Student: The target is the cell division protein BolA from Gammaproteobacteria. What site does this 94-residue minibinder face?

Target sequence: MQANELQQVLESKLTDCQVIVNGDDGRHFEVIAIGEVFATLSPVKKQQHVYSGLNELISSGAVHAVQIRTYTPEQWKDAEKLRVG

Starting binder: GNENRVFAALVIARAGGEEVGIAFRAEPRELRPELREVAAILFRELAGSSDLSRATLTVIVESPDISEEERRRVRREVRRILRELFRELAREAQ

This is the structural model for those sequences.
Amino acid sequence: MQANELQQVLESKLTDCQVIVNGDDGRHFEVIAIGEVFATLSPVKKQQHVYSGLNELISSGAVHAVQIRTYTPEQWKDAEKLRVG
Amino acid sequence: GNENRVFAALVIARAGGEEVGIAFRAEPRELRPELREVAAILFRELAGSSDLSRATLTVIVESPDISEEERRRVRREVRRILRELFRELAREAQ
Repeated sequence: MQANELQQVLESKLTDCQVIVNGDDGRHFEVIAIGEVFATLSPVKKQQHVYSGLNELISSGAVHAVQIRTYTPEQWKDAEKLRVG
Repeated sequence: GNENRVFAALVIARAGGEEVGIAFRAEPRELRPELREVAAILFRELAGSSDLSRATLTVIVESPDISEEERRRVRREVRRILRELFRELAREAQ
């Protein structure tokens, strides 16, 4: 599965988040989820929220491993600067 | 139970104010190959020589097709194997 395909799937499942997917090997991905929903969730619950969109893809073998990062929009504003430039 | 089933699992590691979550494909009878990749990511993201031995590891297995006994076994084994792999990676980094 390619990163852009995974991104489209996750955006359809996680309608409360902007989703960015990075990955070059079709097996291992980094998923960045950005949403106000993360402002009120515990660390575990933030991860579970994104994981809920990945469960079937991983169990079916479409993807193998996904690193998950979560941000509120305000947190992403700062983090985005560090990743771009 | 369904020990031959492959399912998704989530590991959340927290150490030193950092948090990394990794969702991965779990094969209950052969966890180590996938966990090698997971451990390498966690080691890199949580700063290789820092105190991963004290990291809080939360393991979540959400599959309707496995028994609670098998779920507990997988959680226990994932934690055990990851801690072994962290020690191996720490030794290699010396």

Tutor: The site combines a helical surface, including BolA's P43, V44, Q47, Q48, Y51 and I58, with the loop residue H64 and a strand from A65 to R69. Every structure and binding outcome here comes from computation, with nothing measured. Each mutant is compared with the reference, the best design so far.

Student: What happens with I22E in the binder's second strand plus E37K in its first helix?

Tutor: Predicted binding is much weaker. Originally, I22 grazes target V66 and Q67, and E37 hydrogen-bonds to target H28. The mutant cannot be placed reliably, so its contacts are unknown, and the two effects cannot be separated.

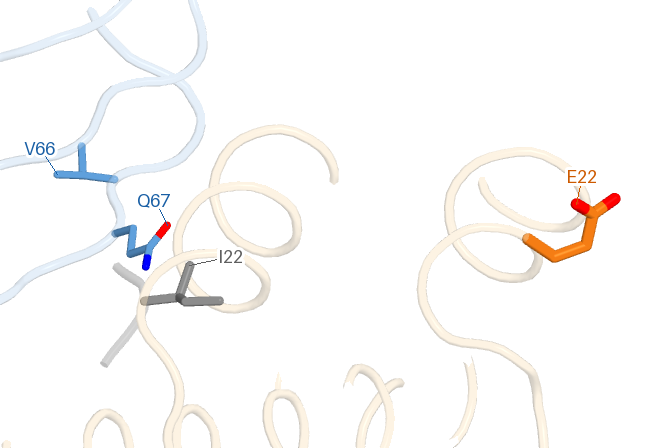
I22E overlaid on the reference pose near target V66 and Q67, with the old side chain gray, the new one orange and target residues blue. In every panel, a dashed line is a polar contact in that particular model; a bond that most other predictions lack is treated as absent in the text.

Student: And I22T alone?

Tutor: It also comes out far behind in the prediction, with no dependable pose. Both replacements are more polar than isoleucine, so a hydrophobic residue here may support the strand despite its slight target contact.

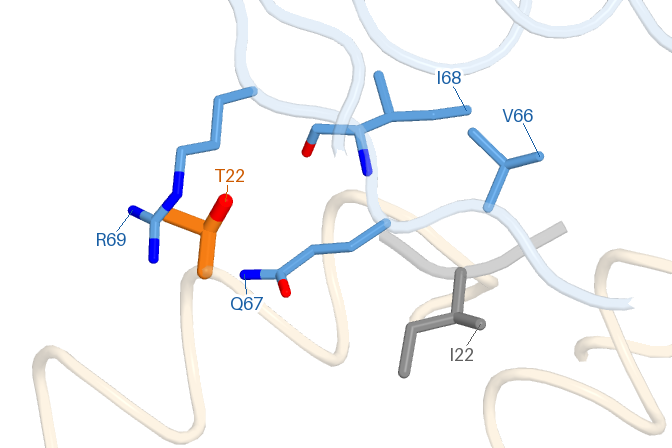
I22T overlaid on the reference pose beside target V66, Q67, I68 and R69.

Student: What about E45L in the first helix?

Tutor: It is predicted to be neutral and is not kept. Leucine still rests against target Q67 but gives up glutamate's salt bridge to target R69, suggesting that this charge pair is dispensable here.

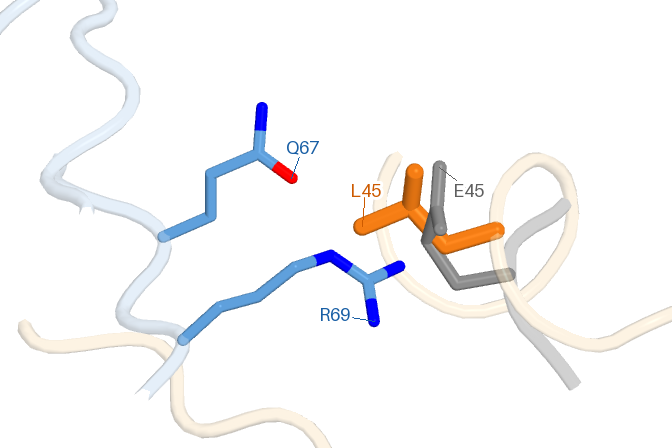
E45L with target Q67 and R69.

Student: How do G21M and R25Q, both in the second strand, fare together?

Tutor: Predicted binding is weaker. Their backbone hydrogen bonds to target I68 and H64 survive. Methionine adds packing against target Q47 and I68, while glutamine loses arginine's contact with target I58. Binder A23 also loses its packing against target Y51. Either substitution could be responsible.

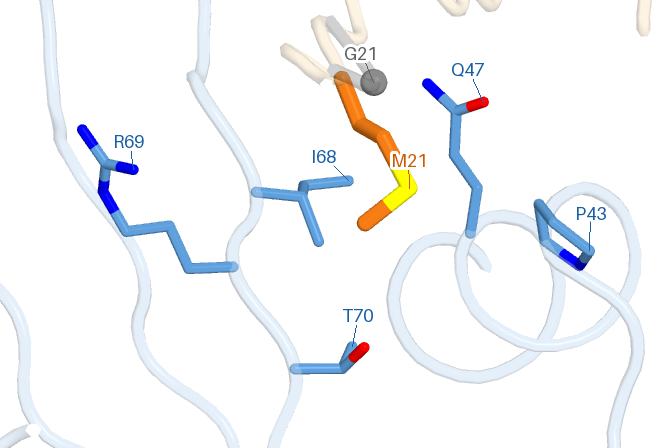
G21M among target P43, Q47, I68, R69 and T70.

Student: Suppose F24R, in that strand, accompanies E45L?

Tutor: The pair is predicted to be strongly deleterious. F24 only skims BolA, whereas arginine hydrogen-bonds to target H64 and lies against H64 and A65. L45 has no persistent target contact, so the link to target R69 is gone. Since E45L alone is neutral, F24R or the combination is implicated, perhaps because phenylalanine supports the binder's fold.

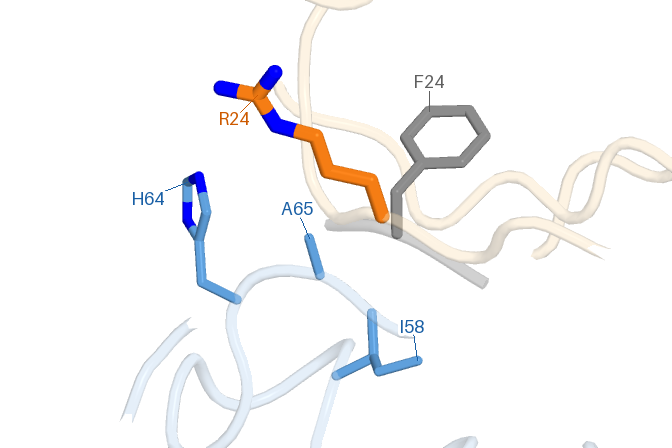
F24R beside target I58, H64 and A65.

Student: What of L10W in the first strand with I60T in the third?

Tutor: This mutant comes out behind in the prediction. Tryptophan meets the same target residues as leucine, Q47, Q48 and Y51, while threonine loses isoleucine's contact with Q48. Extra bulk, lost hydrophobic packing or both could account for it.

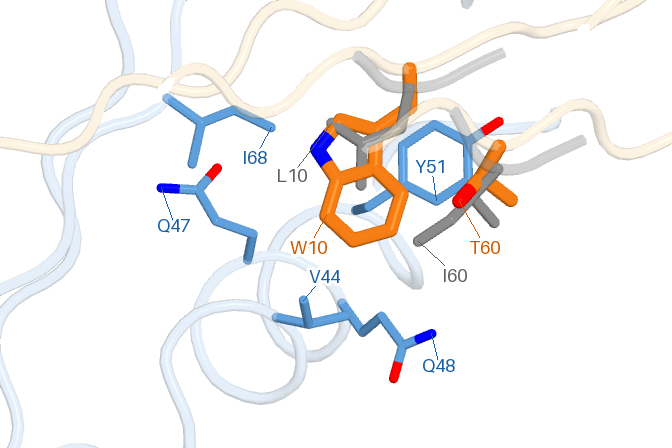
L10W and I60T with target V44, Q47, Q48, Y51 and I68.

Student: And E19T in the second strand with E62M in a loop?

Tutor: Predicted binding is stronger, and this becomes the reference. T19 gives up glutamate's packing against target P43 and hydrogen bond to target Q47. M62 stays against target Y51, without the earlier backbone bond to target N55. Elsewhere, binder F24 and I41 gain contacts with target A65 and Q67, respectively, while binder A8 loses contacts. Methionine may suit the aromatic ring better than a charged glutamate does, but neither substitution is tested alone.

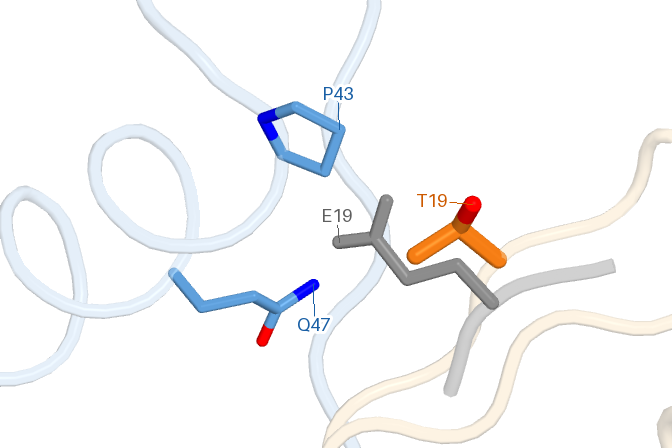
E19T beside target P43 and Q47.

Student: What does L10F do in the first strand?

Tutor: It falls far behind the new reference in the prediction. Leucine here touches target Q47 and Q48; phenylalanine keeps Q47 but trades Q48 for Y51 and I68. Together with the tryptophan mutant, this suggests that aromatic rings fit poorly here.

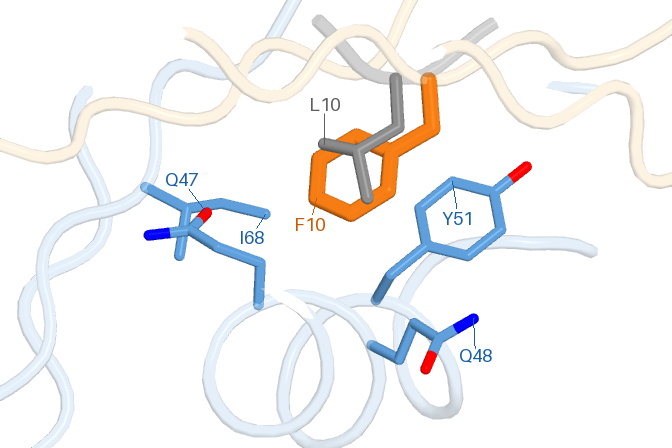
L10F among target Q47, Q48, Y51 and I68.

Student: How about R25L with I41S in the first helix?

Tutor: Predicted binding is far weaker, and no reliable pose emerges. In the reference, R25 lies against target I58 and G61 and hydrogen-bonds to the I58 backbone, while I41 meets target Q67. Leucine's side chain cannot hydrogen-bond and serine offers little packing surface, so either could matter.

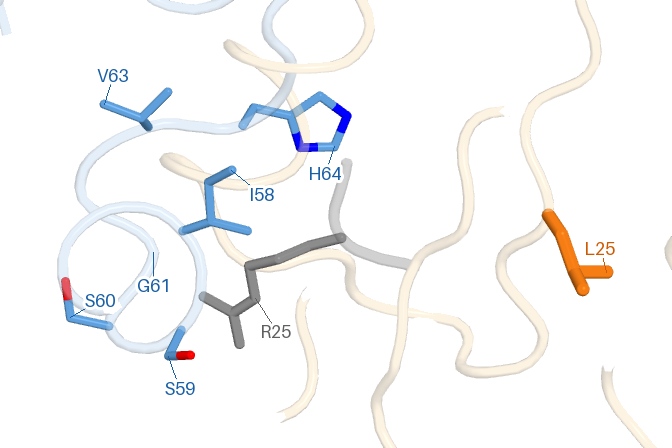
R25L overlaid on the reference pose near target I58, G61 and H64.

Student: And R25K by itself?

Tutor: It is predicted to be strongly deleterious. Lysine only brushes target I58, G61 and H64, losing the hydrogen bonds to I58 and H64. Positive charge seems insufficient; arginine's reach and broad hydrogen-bonding tip probably suit this spot.

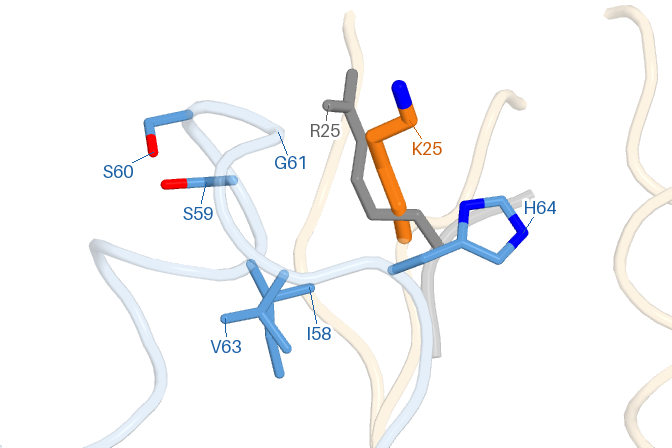
R25K near target I58, G61 and H64.

Student: What about G21W together with R25Y?

Tutor: The prediction puts it far behind, without a trustworthy pose. Both original residues pair with BolA's backbone, at I68 and H64. Large rings might disrupt that pairing, though losing arginine could be enough.

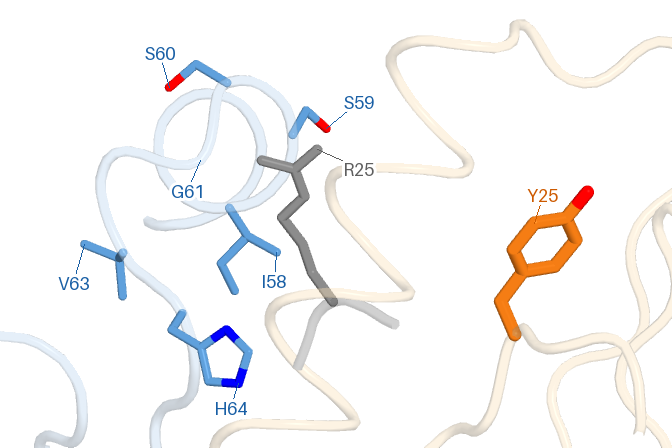
R25Y overlaid on the reference pose near target I58, G61 and H64.

Student: How does the loop substitution M62L fare?

Tutor: Predicted binding is much weaker, and the binder's placement becomes uncertain. Methionine and the original glutamate both rest against target Y51. Leucine is shorter and branches earlier, so shape may matter more than hydrophobicity alone.

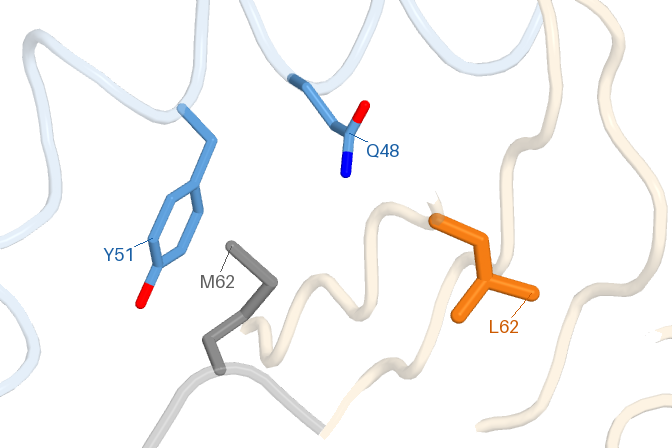
M62L overlaid on the reference pose beside target Q48 and Y51.

Student: And G1N, at the binder's amino terminus?

Tutor: Predicted binding is essentially unchanged, so the reference stays. Neither residue makes lasting contact with BolA. A hydrogen bond from binder R44 to target Q67 disappears at no evident cost.

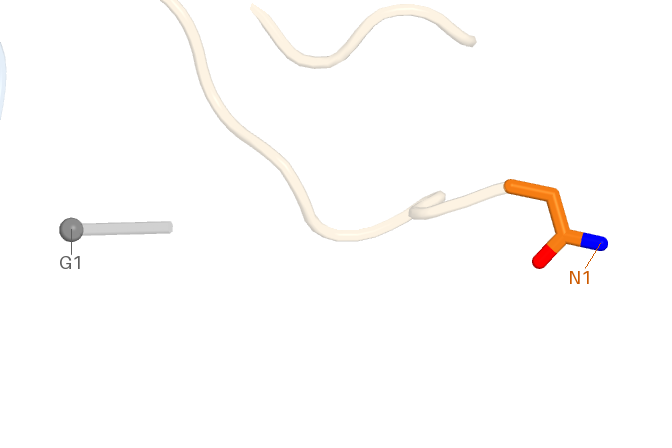
G1N with the old binder overlaid on the new pose and no target residue close enough to draw.

Student: What does R14Q do in the first strand?

Tutor: It comes out ahead in the prediction and is carried forward into the reference. Both side chains lie against target P43, and binder G21 gains a backbone hydrogen bond to target Q47. The smaller, uncharged glutamine may let the neighboring strand settle, but its own contact does not explain the gain.

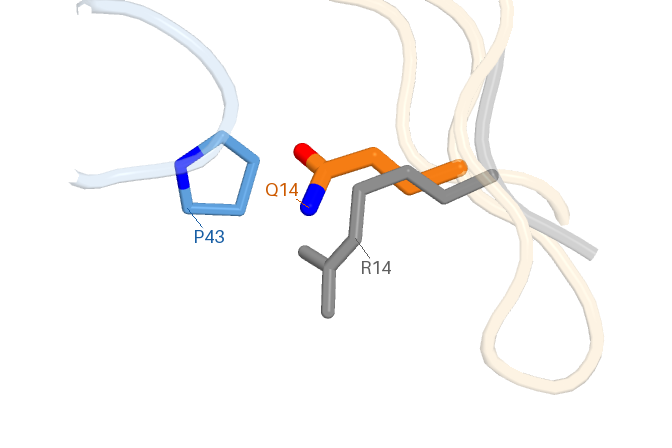
R14Q beside target P43.

Student: And I12Y, along the same strand?

Tutor: Predicted binding is much weaker. Tyrosine keeps isoleucine's contacts with target V44 and Q47 and adds P43. However, binder Q14 loses P43, while binder V20 loses packing and E45 a backbone hydrogen bond with target R69. The ring may push neighboring contacts apart.

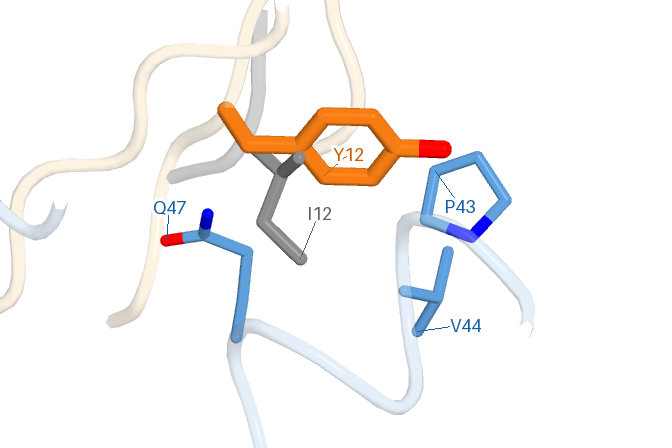
I12Y with target P43, V44 and Q47.

Student: What happens with T19Q in the second strand and E37R in the first helix?

Tutor: The pair is predicted to be neutral and is not kept. Where threonine hardly reaches BolA, glutamine touches target P43 and hydrogen-bonds to target T70. Arginine retains a hydrogen bond to target H28 and adds packing there. Losses may offset this: binder L10 leaves target Q48, and binder G21 loses its bond to target Q47.

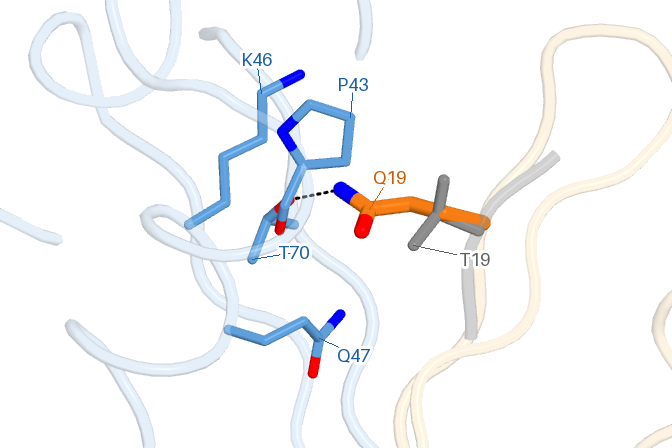
T19Q among target P43, K46, Q47 and T70.

Student: Which design is best overall?

Tutor: The one carrying R14Q, E19T and E62M. Its predicted binding is stronger than the starting binder's, and its interface is modelled with confidence.

Final binder: GNENRVFAALVIAQAGGETVGIAFRAEPRELRPELREVAAILFRELAGSSDLSRATLTVIVMSPDISEEERRRVRREVRRILRELFRELAREAQ

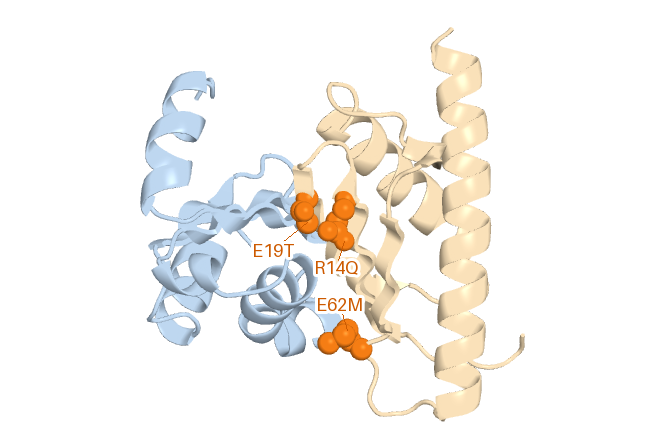
The final complex, with BolA pale blue, the binder pale orange and the side chains of R14Q, E19T and E62M as orange spheres.

Student: So what does BolA want from a binder?

Tutor: The predictions favor a strand that pairs with BolA's backbone, joining binder G21, A23 and R25 to target I68, V66 and H64. Along it, they favor hydrophobic isoleucine at 22, arginine at 25 against target I58 and G61, and probably phenylalanine at 24.

Against the target helix spanning P43 to Y51, they favor moderately sized aliphatic residues at binder positions 10 and 12, glutamine at 14 and a flexible methionine at 62, whose advantage over glutamate appears only together with T19. Binder positions 1 and 45 seem more forgiving, as may 19 and 37.

They disfavor aromatic rings at binder positions 10 and 12, polar residues at 22, and even the conservative-looking R25K and M62L. Bulk at 21 is suspect, though never tested alone. Touching more of BolA does not by itself strengthen predicted binding; fitting without disturbing neighboring contacts appears to matter more.